# Changing a minibinder against a metallophosphoesterase family protein

The target is a metallophosphoesterase family protein, possibly just one domain of it: MKLAIISDIHGNAVALENVLEDISSKGISDIVVLGDLIFRGPEPRKVLNLLRSTTALVLRGNTDEWITRGIKEEEVPASDFKIMNLERQWTKNQLTEEELIYLDSLPLECSLSLSAEISIHCFHGTPEDPFEVILPSDSVDVFRQRIMLKKQASVYAYAHTHHPLLRYIDGKCIINPGGVGYTFDGYTQSSYAIVEEYAGQLGVSIQRVNYDVERVADLYQQLSYPNAELMKKVVREGVHPYEINQKEEWLAHGS

The starting minibinder: MSYEYDENRKLYEVLLRFGSRWIDSRVYDLRFIYELIALRQARADQGDEEYRHLEIRVREIER

Predicted structure:
Amino acid sequence: MKLAIISDIHGNAVALENVLEDISSKGISDIVVLGDLIFRGPEPRKVLNLLRSTTALVLRGNTDEWITRGIKEEEVPASDFKIMNLERQWTKNQLTEEELIYLDSLPLECSLSLSAEISIHCFHGTPEDPFEVILPSDSVDVFRQRIMLKKQASVYAYAHTHHPLLRYIDGKCIINPGGVGYTFDGYTQSSYAIVEEYAGQLGVSIQRVNYDVERVADLYQQLSYPNAELMKKVVREGVHPYEINQKEEWLAHGS
Amino acid sequence: MSYEYDENRKLYEVLLRFGSRWIDSRVYDLRFIYELIALRQARADQGDEEYRHLEIRVREIER
């Protein structure tokens, strides 16, 4: 049994096409998407069309919720609220009513079997809150209480930080696949995870996939994306927007 | 009709079981679960035995 776990596509259809091709080339047909499908990307509808043509199980991220309900002032830095609302409105205006209903239908979490003995529990932030940020530097007790407590599983897959992570706590495997659309680890390559089960043995790996970053940067400009200058830097540099705009630790805002 | 967000919409627990495998999820709308089911049934029709014998259970849950 092989499972691909992808997340944080953020409307980057160029990256998503390459990731889906890489998954297919590895003989993997089971996919879980941990959310954040379209916000802050140049091609939101193309991403939705690509995902809905697959058998992927798609979960809700915090920014998918922003598209449907709007952004609350307390959910972003005050200095970013106005521009992020313009970005959200630009994205929402691309969508049909049916596509908005699709986003609003996305589940918060899923669990699935890899074998009779091995199961995986998947969500975007924590099982109950797609907005909660769990950092690699957070304590073991935070992982126990916020990621592992709600349901017993062999593997826990979460997202949101755009930072690939693979660690073991209490005999359980915790995975963050990183971001397809952009990562915050200084690499421009897409990130995703593979979970394999063979004869009761668990194998887990992080994959990196090249894509045409300059084509994506050009799309932001060509489509007159409201925050194009910022997002071009994000995809070209693989760094958090806060590192670019405010020269602050992105971990300090995410923590 | 225009789409409108409803923060008080119902939540459903969905269990899918097919072959020796299962998926458990919680969703706000069942329409797109049925879309996913149809795509997975097509794999069974193409000979993937793990996706045969689909069973579906749905229950409404609080919150």

All structures and binding effects described here are computed, and none has been measured.

Mutant 1. The change is tyrosine in place of the binder's Arg9, and the predicted effect is a far looser hold on the target. From its loop, the arginine forms a salt bridge with target Asp104, although it also lies near the like charge of target Arg60. Tyrosine removes both the attraction and the repulsion and adds a bulky ring. The mutant cannot be placed reliably on the target, so there are no new contacts to show what matters most. The starting design stays as the reference, the best design so far and the one each mutant is built on.

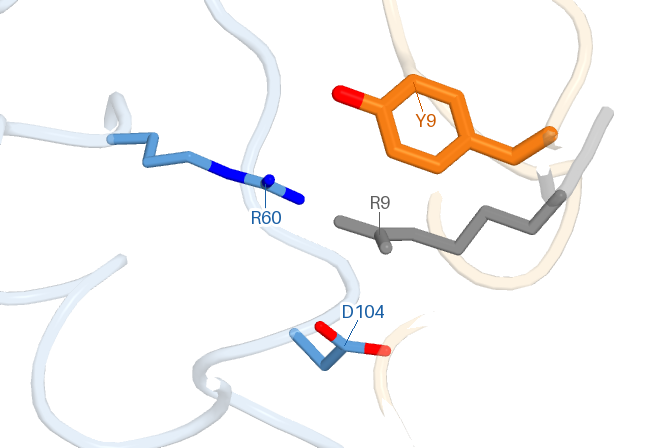
Tyrosine (orange) in place of binder Arg9 (gray), with target Arg60 and Asp104 in blue. Only one of the repeated predictions is pictured each time, with dashes for its possible hydrogen bonds; the discussion ignores those that don't recur across predictions.

Mutant 2. If tyrosine goes in place of Phe32, in the first helix, the binder is predicted to bind far better. The phenylalanine only grazes target Ser105. The tyrosine hydrogen-bonds to the backbone of target Ala56 and Val58, nestles against Val58, Tyr102, Ser105, Leu106 and Pro107, and adds a backbone hydrogen bond to Ser105. Elsewhere, binder Tyr3, Ile23 and Ser25 gain contacts with target Glu97, Leu57 and Pro107, respectively. The two side chains differ only by a hydroxyl, which probably anchors the ring in this patch by pairing with free backbone groups. This mutant becomes the reference.

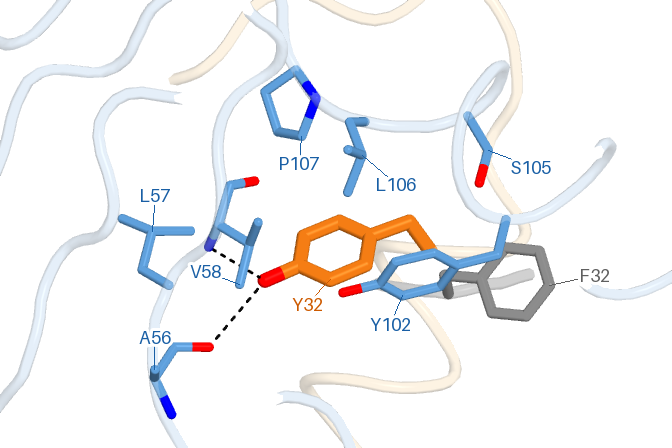
Tyrosine in place of binder Phe32, with target Ala56 to Val58, Tyr102 and Ser105 to Pro107.

Mutant 3. With the reference as the baseline, phenylalanine in place of the binder's Tyr5 leaves predicted affinity about level. This loop tyrosine rests against target Arg69 and Asp104, and phenylalanine keeps only the Arg69 contact. Binder Arg26 also loses a hydrogen bond to the backbone of target Pro127. Unlike the hydroxyl at position 32, this one has no hydrogen-bond partner on the target, which may be why it is dispensable. The reference keeps Tyr5.

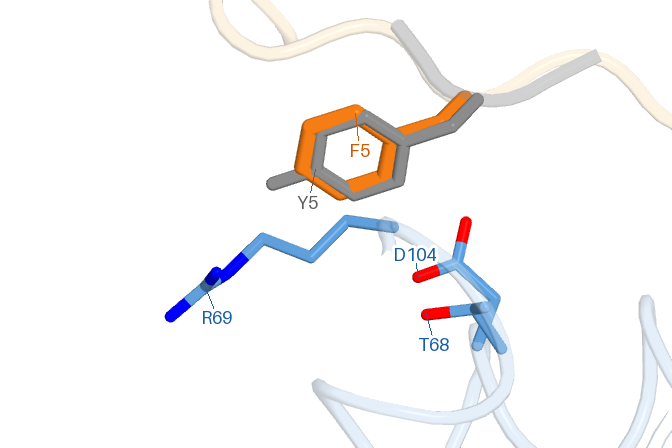
Phenylalanine in place of binder Tyr5, with target Thr68, Arg69 and Asp104.

Mutant 4. The change is leucine in place of Arg31, in the binder's first helix, and the modelled hold is much looser. The arginine lies against target Ile101, while leucine makes no lasting contact. Binder Ser2 and Tyr3 both lose contacts with target Glu97, and binder Arg26 loses its backbone pairing with target Glu109. Leucine might seem a natural partner for an isoleucine, but arginine's longer side chain may be needed to reach it. Arg31 stays.

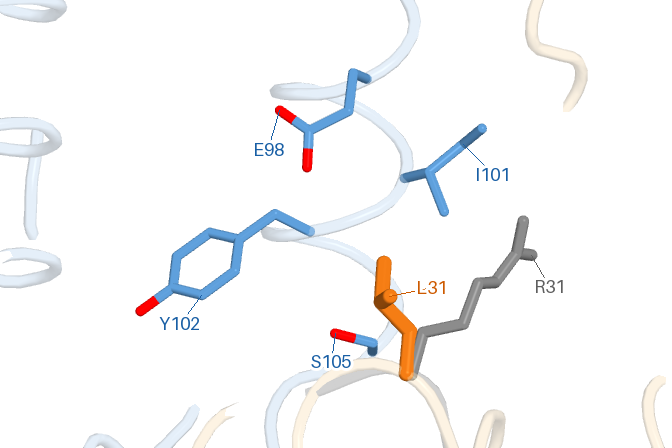
Leucine in place of binder Arg31, with target Glu98, Ile101, Tyr102 and Ser105.

Mutant 5. If the binder takes tyrosine in place of Trp22 and phenylalanine in place of Tyr32, it is expected to bind far worse. In the second strand, Tyr22 keeps the backbone hydrogen bonds to target Ser113 and still touches Ser111 and Leu112, but no longer reaches Ser119. Binder Phe32 contacts only target Leu57 and Pro107, with none of the tyrosine's hydrogen bonds. The salt bridge from binder Arg21 to target Asp30 also goes. Undoing mutant 2 plausibly accounts for some of the drop, but this pair cannot separate the two effects. Neither change is kept.

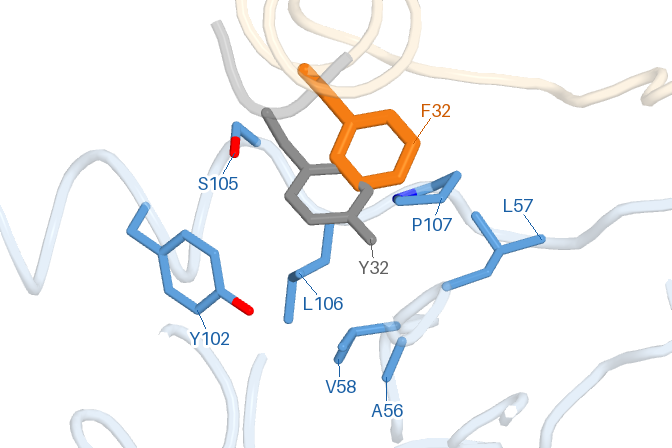
Phenylalanine in place of binder Tyr32, with target Ala56 to Val58, Tyr102 and Ser105 to Pro107.

Mutant 6. Relative to the reference, tyrosine in place of the binder's Met1 lowers computed affinity. At this end of the chain, either residue merely brushes target Glu97. The contact between binder Ile23 and target Leu57 disappears, but nothing at the changed position explains the result. The methionine is retained.

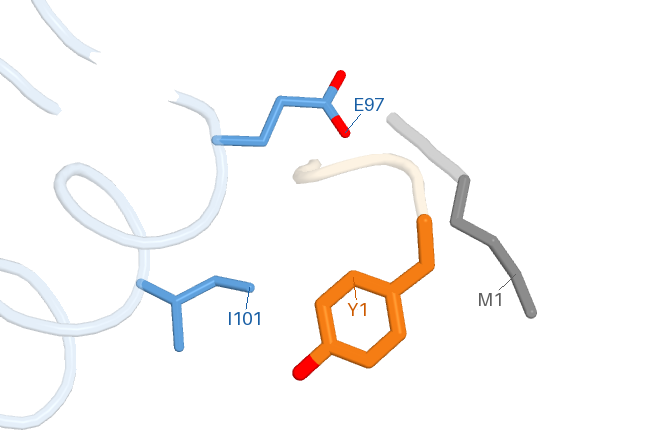
Tyrosine in place of binder Met1, with target Glu97 and Ile101.

Mutant 7. The changes are valine in place of the binder's Arg9 and tyrosine in place of its Arg21, and the predicted hold is far looser. In the reference, Arg9 pairs with target Asp104, while Arg21, in the second strand, touches the target's Met1 and pairs with its Asp30. Neither replacement can form a salt bridge. No dependable bound structure emerges for the mutant, and the loss cannot be assigned to either change alone. Both are dropped.

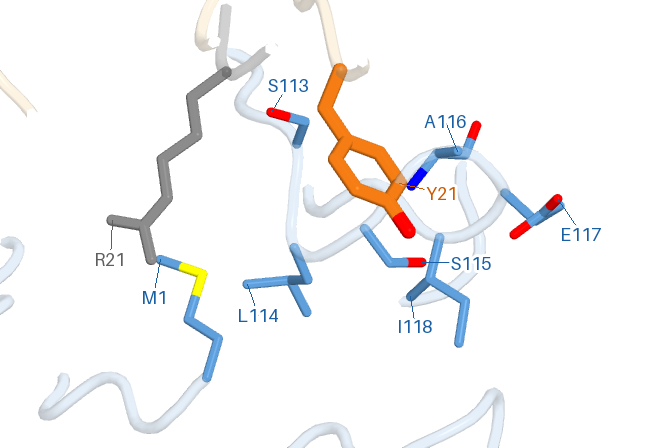
Tyrosine in place of binder Arg21, with the mutant overlaid on the reference pose beside target Met1 and Ser113 to Ile118.

Mutant 8. If asparagine goes in place of Arg26, in the second strand, the binder is predicted to bind far worse. The arginine pairs its backbone with target Leu108 and Glu109, forms a salt bridge with Glu109 and hydrogen-bonds to the backbone of Pro127, all despite the nearby positive charge of Lys150. Asparagine only skims target Pro107, Leu108 and Glu109. Binder Tyr28 also loses touch with target Leu108, and binder Tyr32 loses its hydrogen bond to target Ala56. The long, charged side chain seems to hold this stretch of backbone against the target, and it stays.

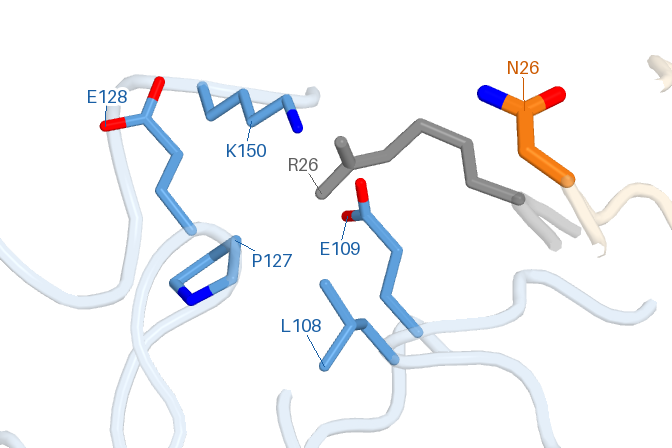
Asparagine in place of binder Arg26, with target Leu108, Glu109, Pro127, Glu128 and Lys150.

Mutant 9. Against the reference, phenylalanine in place of the binder's Leu11 together with glycine in place of its Ser25 lowers predicted affinity. In its loop, Phe11 settles against target Leu108, which the leucine hardly reaches. In the second strand, Gly25 gives up the serine's packing against target Pro107 and Cys110, keeping only faint contact with Glu109 and Cys110. Glycine has no side chain and tends to destabilize strands, so it is a reasonable suspect, though it is not tested alone. Neither change carries forward.

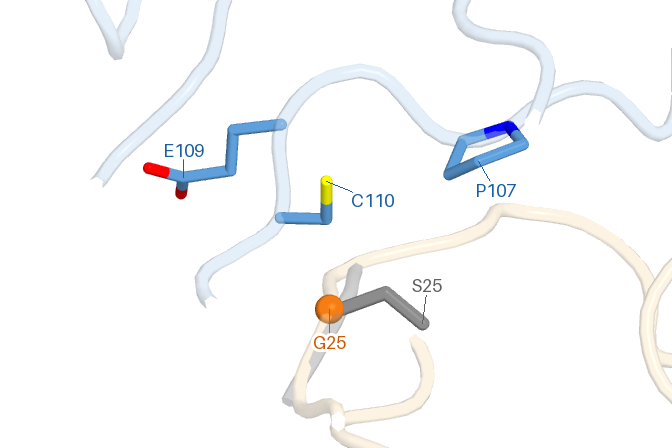
Glycine in place of binder Ser25, with target Pro107, Glu109 and Cys110.

Mutant 10. The change is aspartate in place of Glu35, in the binder's first helix, and the computed hold is looser. Glutamate forms a salt bridge with target Arg52 and leans on Tyr102, while sitting near the like charge of Glu98. Aspartate has no stable contact with the target. It carries the same charge on a side chain one carbon shorter, so reach is the likely issue. New contacts from binder Leu36 and Leu39 to target Thr55 do not make up the difference, and Glu35 remains.

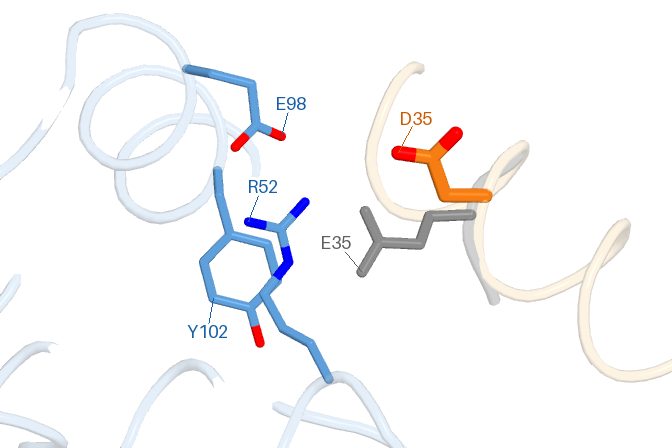
Aspartate in place of binder Glu35, with target Arg52, Glu98 and Tyr102.

Mutant 11. If phenylalanine goes in place of Trp22, the binder is expected to bind much worse. Like the tyrosine in mutant 5, it keeps the packing against target Ser111, Leu112 and Ser113 and the backbone hydrogen bonds to Ser113, but misses Ser119. Binder Ser2 also loses a backbone hydrogen bond to target Glu97. Tryptophan's larger ring system may cover this surface better, although the contact differences look small for so large a drop. The reference keeps Trp22.

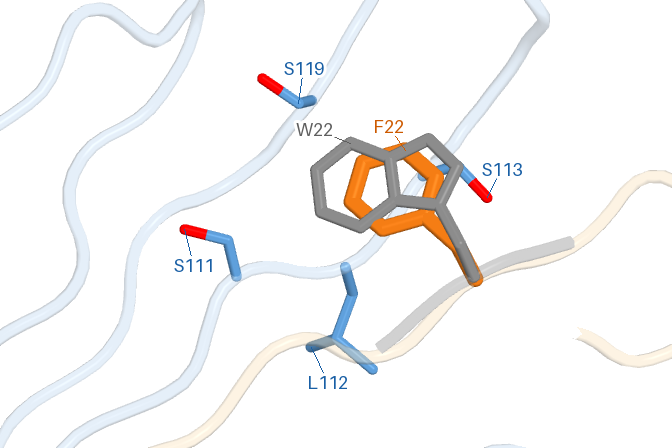
Phenylalanine in place of binder Trp22, with target Ser111, Leu112, Ser113 and Ser119.

Mutant 12. With the reference as the baseline, phenylalanine in place of Tyr3 plus arginine in place of Glu50, both in binder loops, raises predicted affinity. Phe3 loses the tyrosine's hydrogen bonds to target Glu97 and Asp104 but still lies against Thr68, Leu100, Ile101 and Asp104. At position 50, glutamate puts a negative charge near target Asp30, whereas arginine forms a salt bridge with it and hydrogen-bonds to target Ser29. Turning repulsion into attraction is an appealing explanation, but neither change is tested alone. Both enter the new reference.

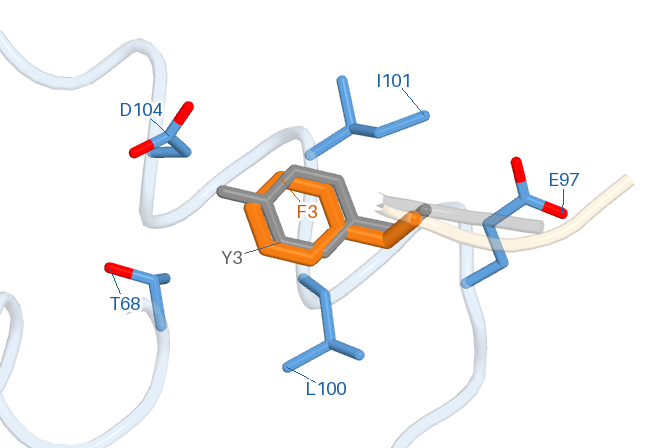
Phenylalanine in place of binder Tyr3, with target Thr68, Glu97, Leu100, Ile101 and Asp104.

Mutant 13. The change is alanine in place of the binder's Ser25, and the predicted hold is tighter. In the current reference the serine touches target Cys110, while alanine sits against Pro107. Next door, binder Arg26 regains the backbone pairing with target Glu109 that it lost in mutant 12. Farther away, binder Tyr51 gains hydrogen bonds to target Ser29 and Asp30 and loses one to Thr55, while binder Arg50 gives up some contact with Ser29. A small nonpolar side chain may suit the proline ring and help seat the strand, which would also fit the decline in the glycine-containing mutant 9. This mutant becomes the reference.

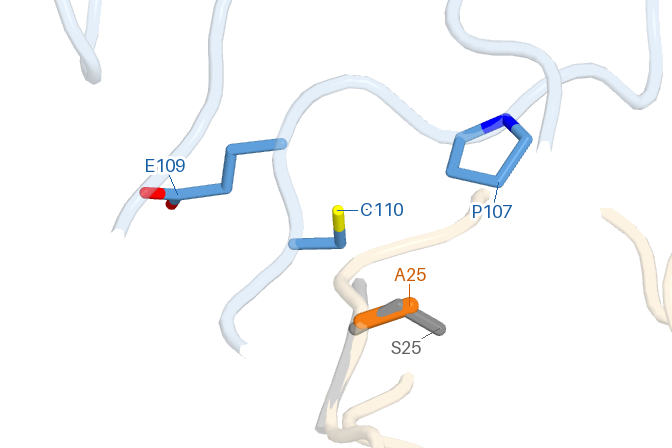
Alanine in place of binder Ser25, with target Pro107, Glu109 and Cys110.

Mutant 14. If histidine goes in place of Arg9, the binder is predicted to bind about equally well. Histidine makes no persistent contact, so both the salt bridge with target Asp104 and the repulsion from target Arg60 disappear. Binder Arg21 also loses its salt bridge with target Asp30. The Asp104 pairing thus looks dispensable, at least in this reference. Mutants 1 and 7 may instead reflect the particular residues introduced or the earlier designs they were built on. Arg9 is kept.

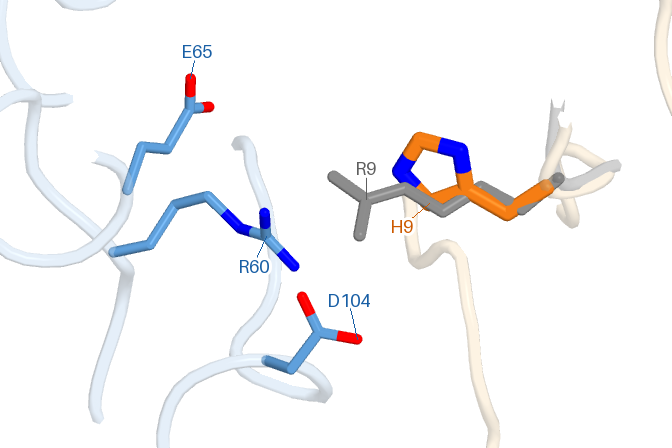
Histidine in place of binder Arg9, with target Arg60, Glu65 and Asp104.

Mutant 15. Compared with the reference, lysine in place of Arg43, in the binder's first helix, keeps modelled affinity near baseline. Lysine preserves the contact with target Thr55 but not the hydrogen bond to the backbone of Ser53. Meanwhile, binder Arg50 gains contacts with target Ser29 and Asp30 as binder Tyr51 loses hydrogen bonds to them, so the shifts may roughly cancel. The change is not adopted.

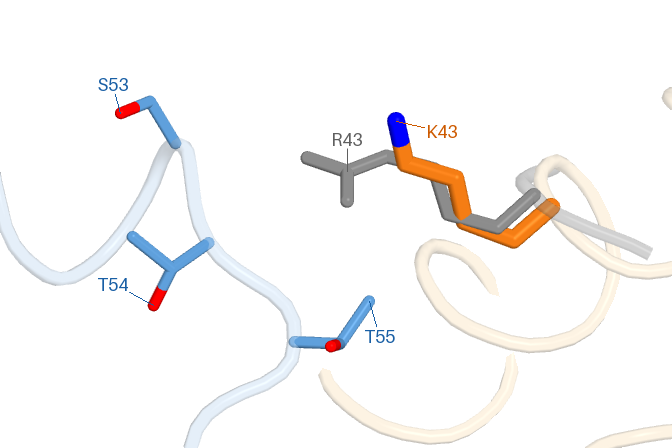
Lysine in place of binder Arg43, with target Ser53, Thr54 and Thr55.

Mutant 16. The change is asparagine in place of the binder's Tyr51, and the computed hold is neither clearly tighter nor looser. This loop tyrosine hydrogen-bonds to target Ser29 and Asp30 and rests on Thr55, while asparagine only grazes Thr55. The contacts do not explain why so much can go at so little cost. Perhaps water satisfies these polar groups about as well as tyrosine does. The reference is unchanged.

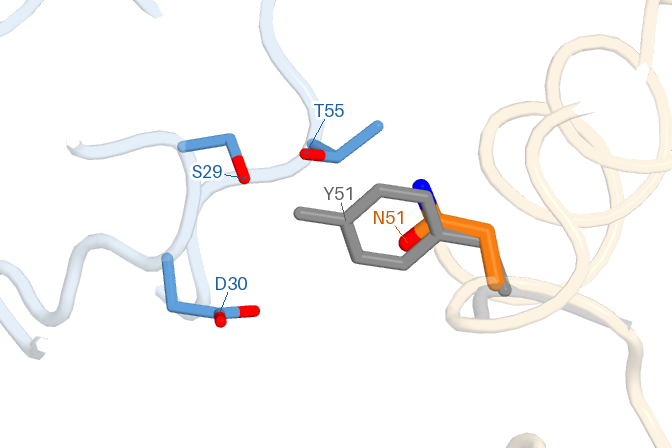
Asparagine in place of binder Tyr51, with target Ser29, Asp30 and Thr55.

Mutant 17. If methionine goes in place of Phe3, the binder is expected to bind about as well as before. The phenylalanine lies against target Thr68, Leu100, Ile101 and Asp104, with a backbone hydrogen bond to Glu97, yet methionine holds no consistent contact. Binder Met1 and Tyr5 also lose touch with target Ile101 and Thr68, respectively. This end of the binder may contribute little, or new contacts from binder Arg50 and Tyr51 to target Ser29 and Thr55 may compensate. Phe3 stays.

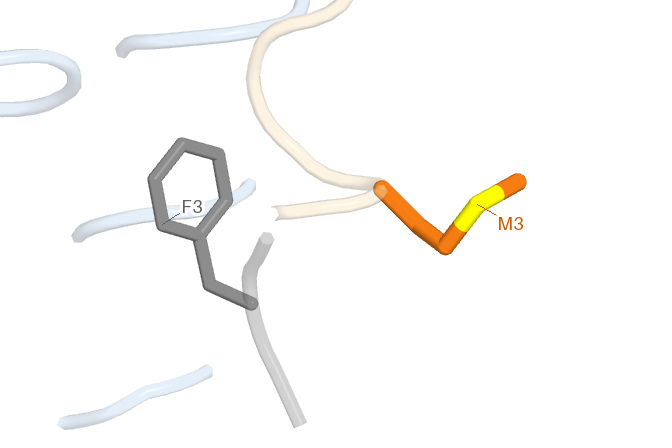
Methionine in place of binder Phe3, with the reference binder overlaid on the mutant's pose and no target residue near enough to draw.

The best design overall is mutant 13, which is predicted to bind far better than the starting design and has a confidently modelled interface. It carries phenylalanine in place of Tyr3, alanine in place of Ser25, tyrosine in place of Phe32 and arginine in place of Glu50.

Its sequence: MSFEYDENRKLYEVLLRFGSRWIDARVYDLRYIYELIALRQARADQGDERYRHLEIRVREIER

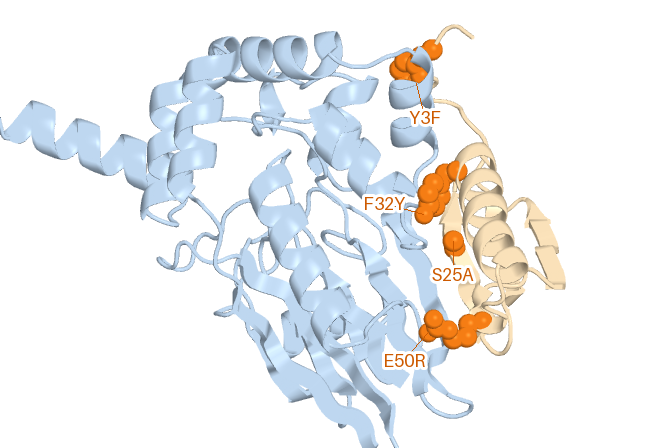
The whole final complex, with the target in pale blue, the binder in pale orange and the side chains that differ from the start as orange spheres.

So what does this target want from a binder? The predictions favor an interface carried by the binder's first helix and second strand. On the helix, they favor tyrosine at position 32, with a ring to pack among target Val58, Tyr102 and Pro107 and a hydroxyl to bond with the backbone of Ala56 and Val58. Nearby, they favor long side chains: arginine at 31 to reach target Ile101, and glutamate at 35 to reach target Arg52.

The strand pairs its backbone with the target between Leu108 and Ser113. Here the predictions favor a large tryptophan at binder position 22, a small alanine at 25 against target Pro107, and arginine at 26 to engage target Glu109 and Pro127. They also lean toward a positive residue at binder position 50, near target Asp30, though that evidence comes from a double change.

Binder positions 3, 5, 43 and 51 accept the replacements tried with little or no predicted cost, and position 9 accepts histidine. The predictions argue against removing the hydroxyl at 32, shrinking the ring at 22, using the shorter side chains tried at 26, 31 and 35, and placing tyrosine at 1 or 9. They also disfavor valine at 9 combined with tyrosine at 21, and phenylalanine at 11 combined with glycine at 25.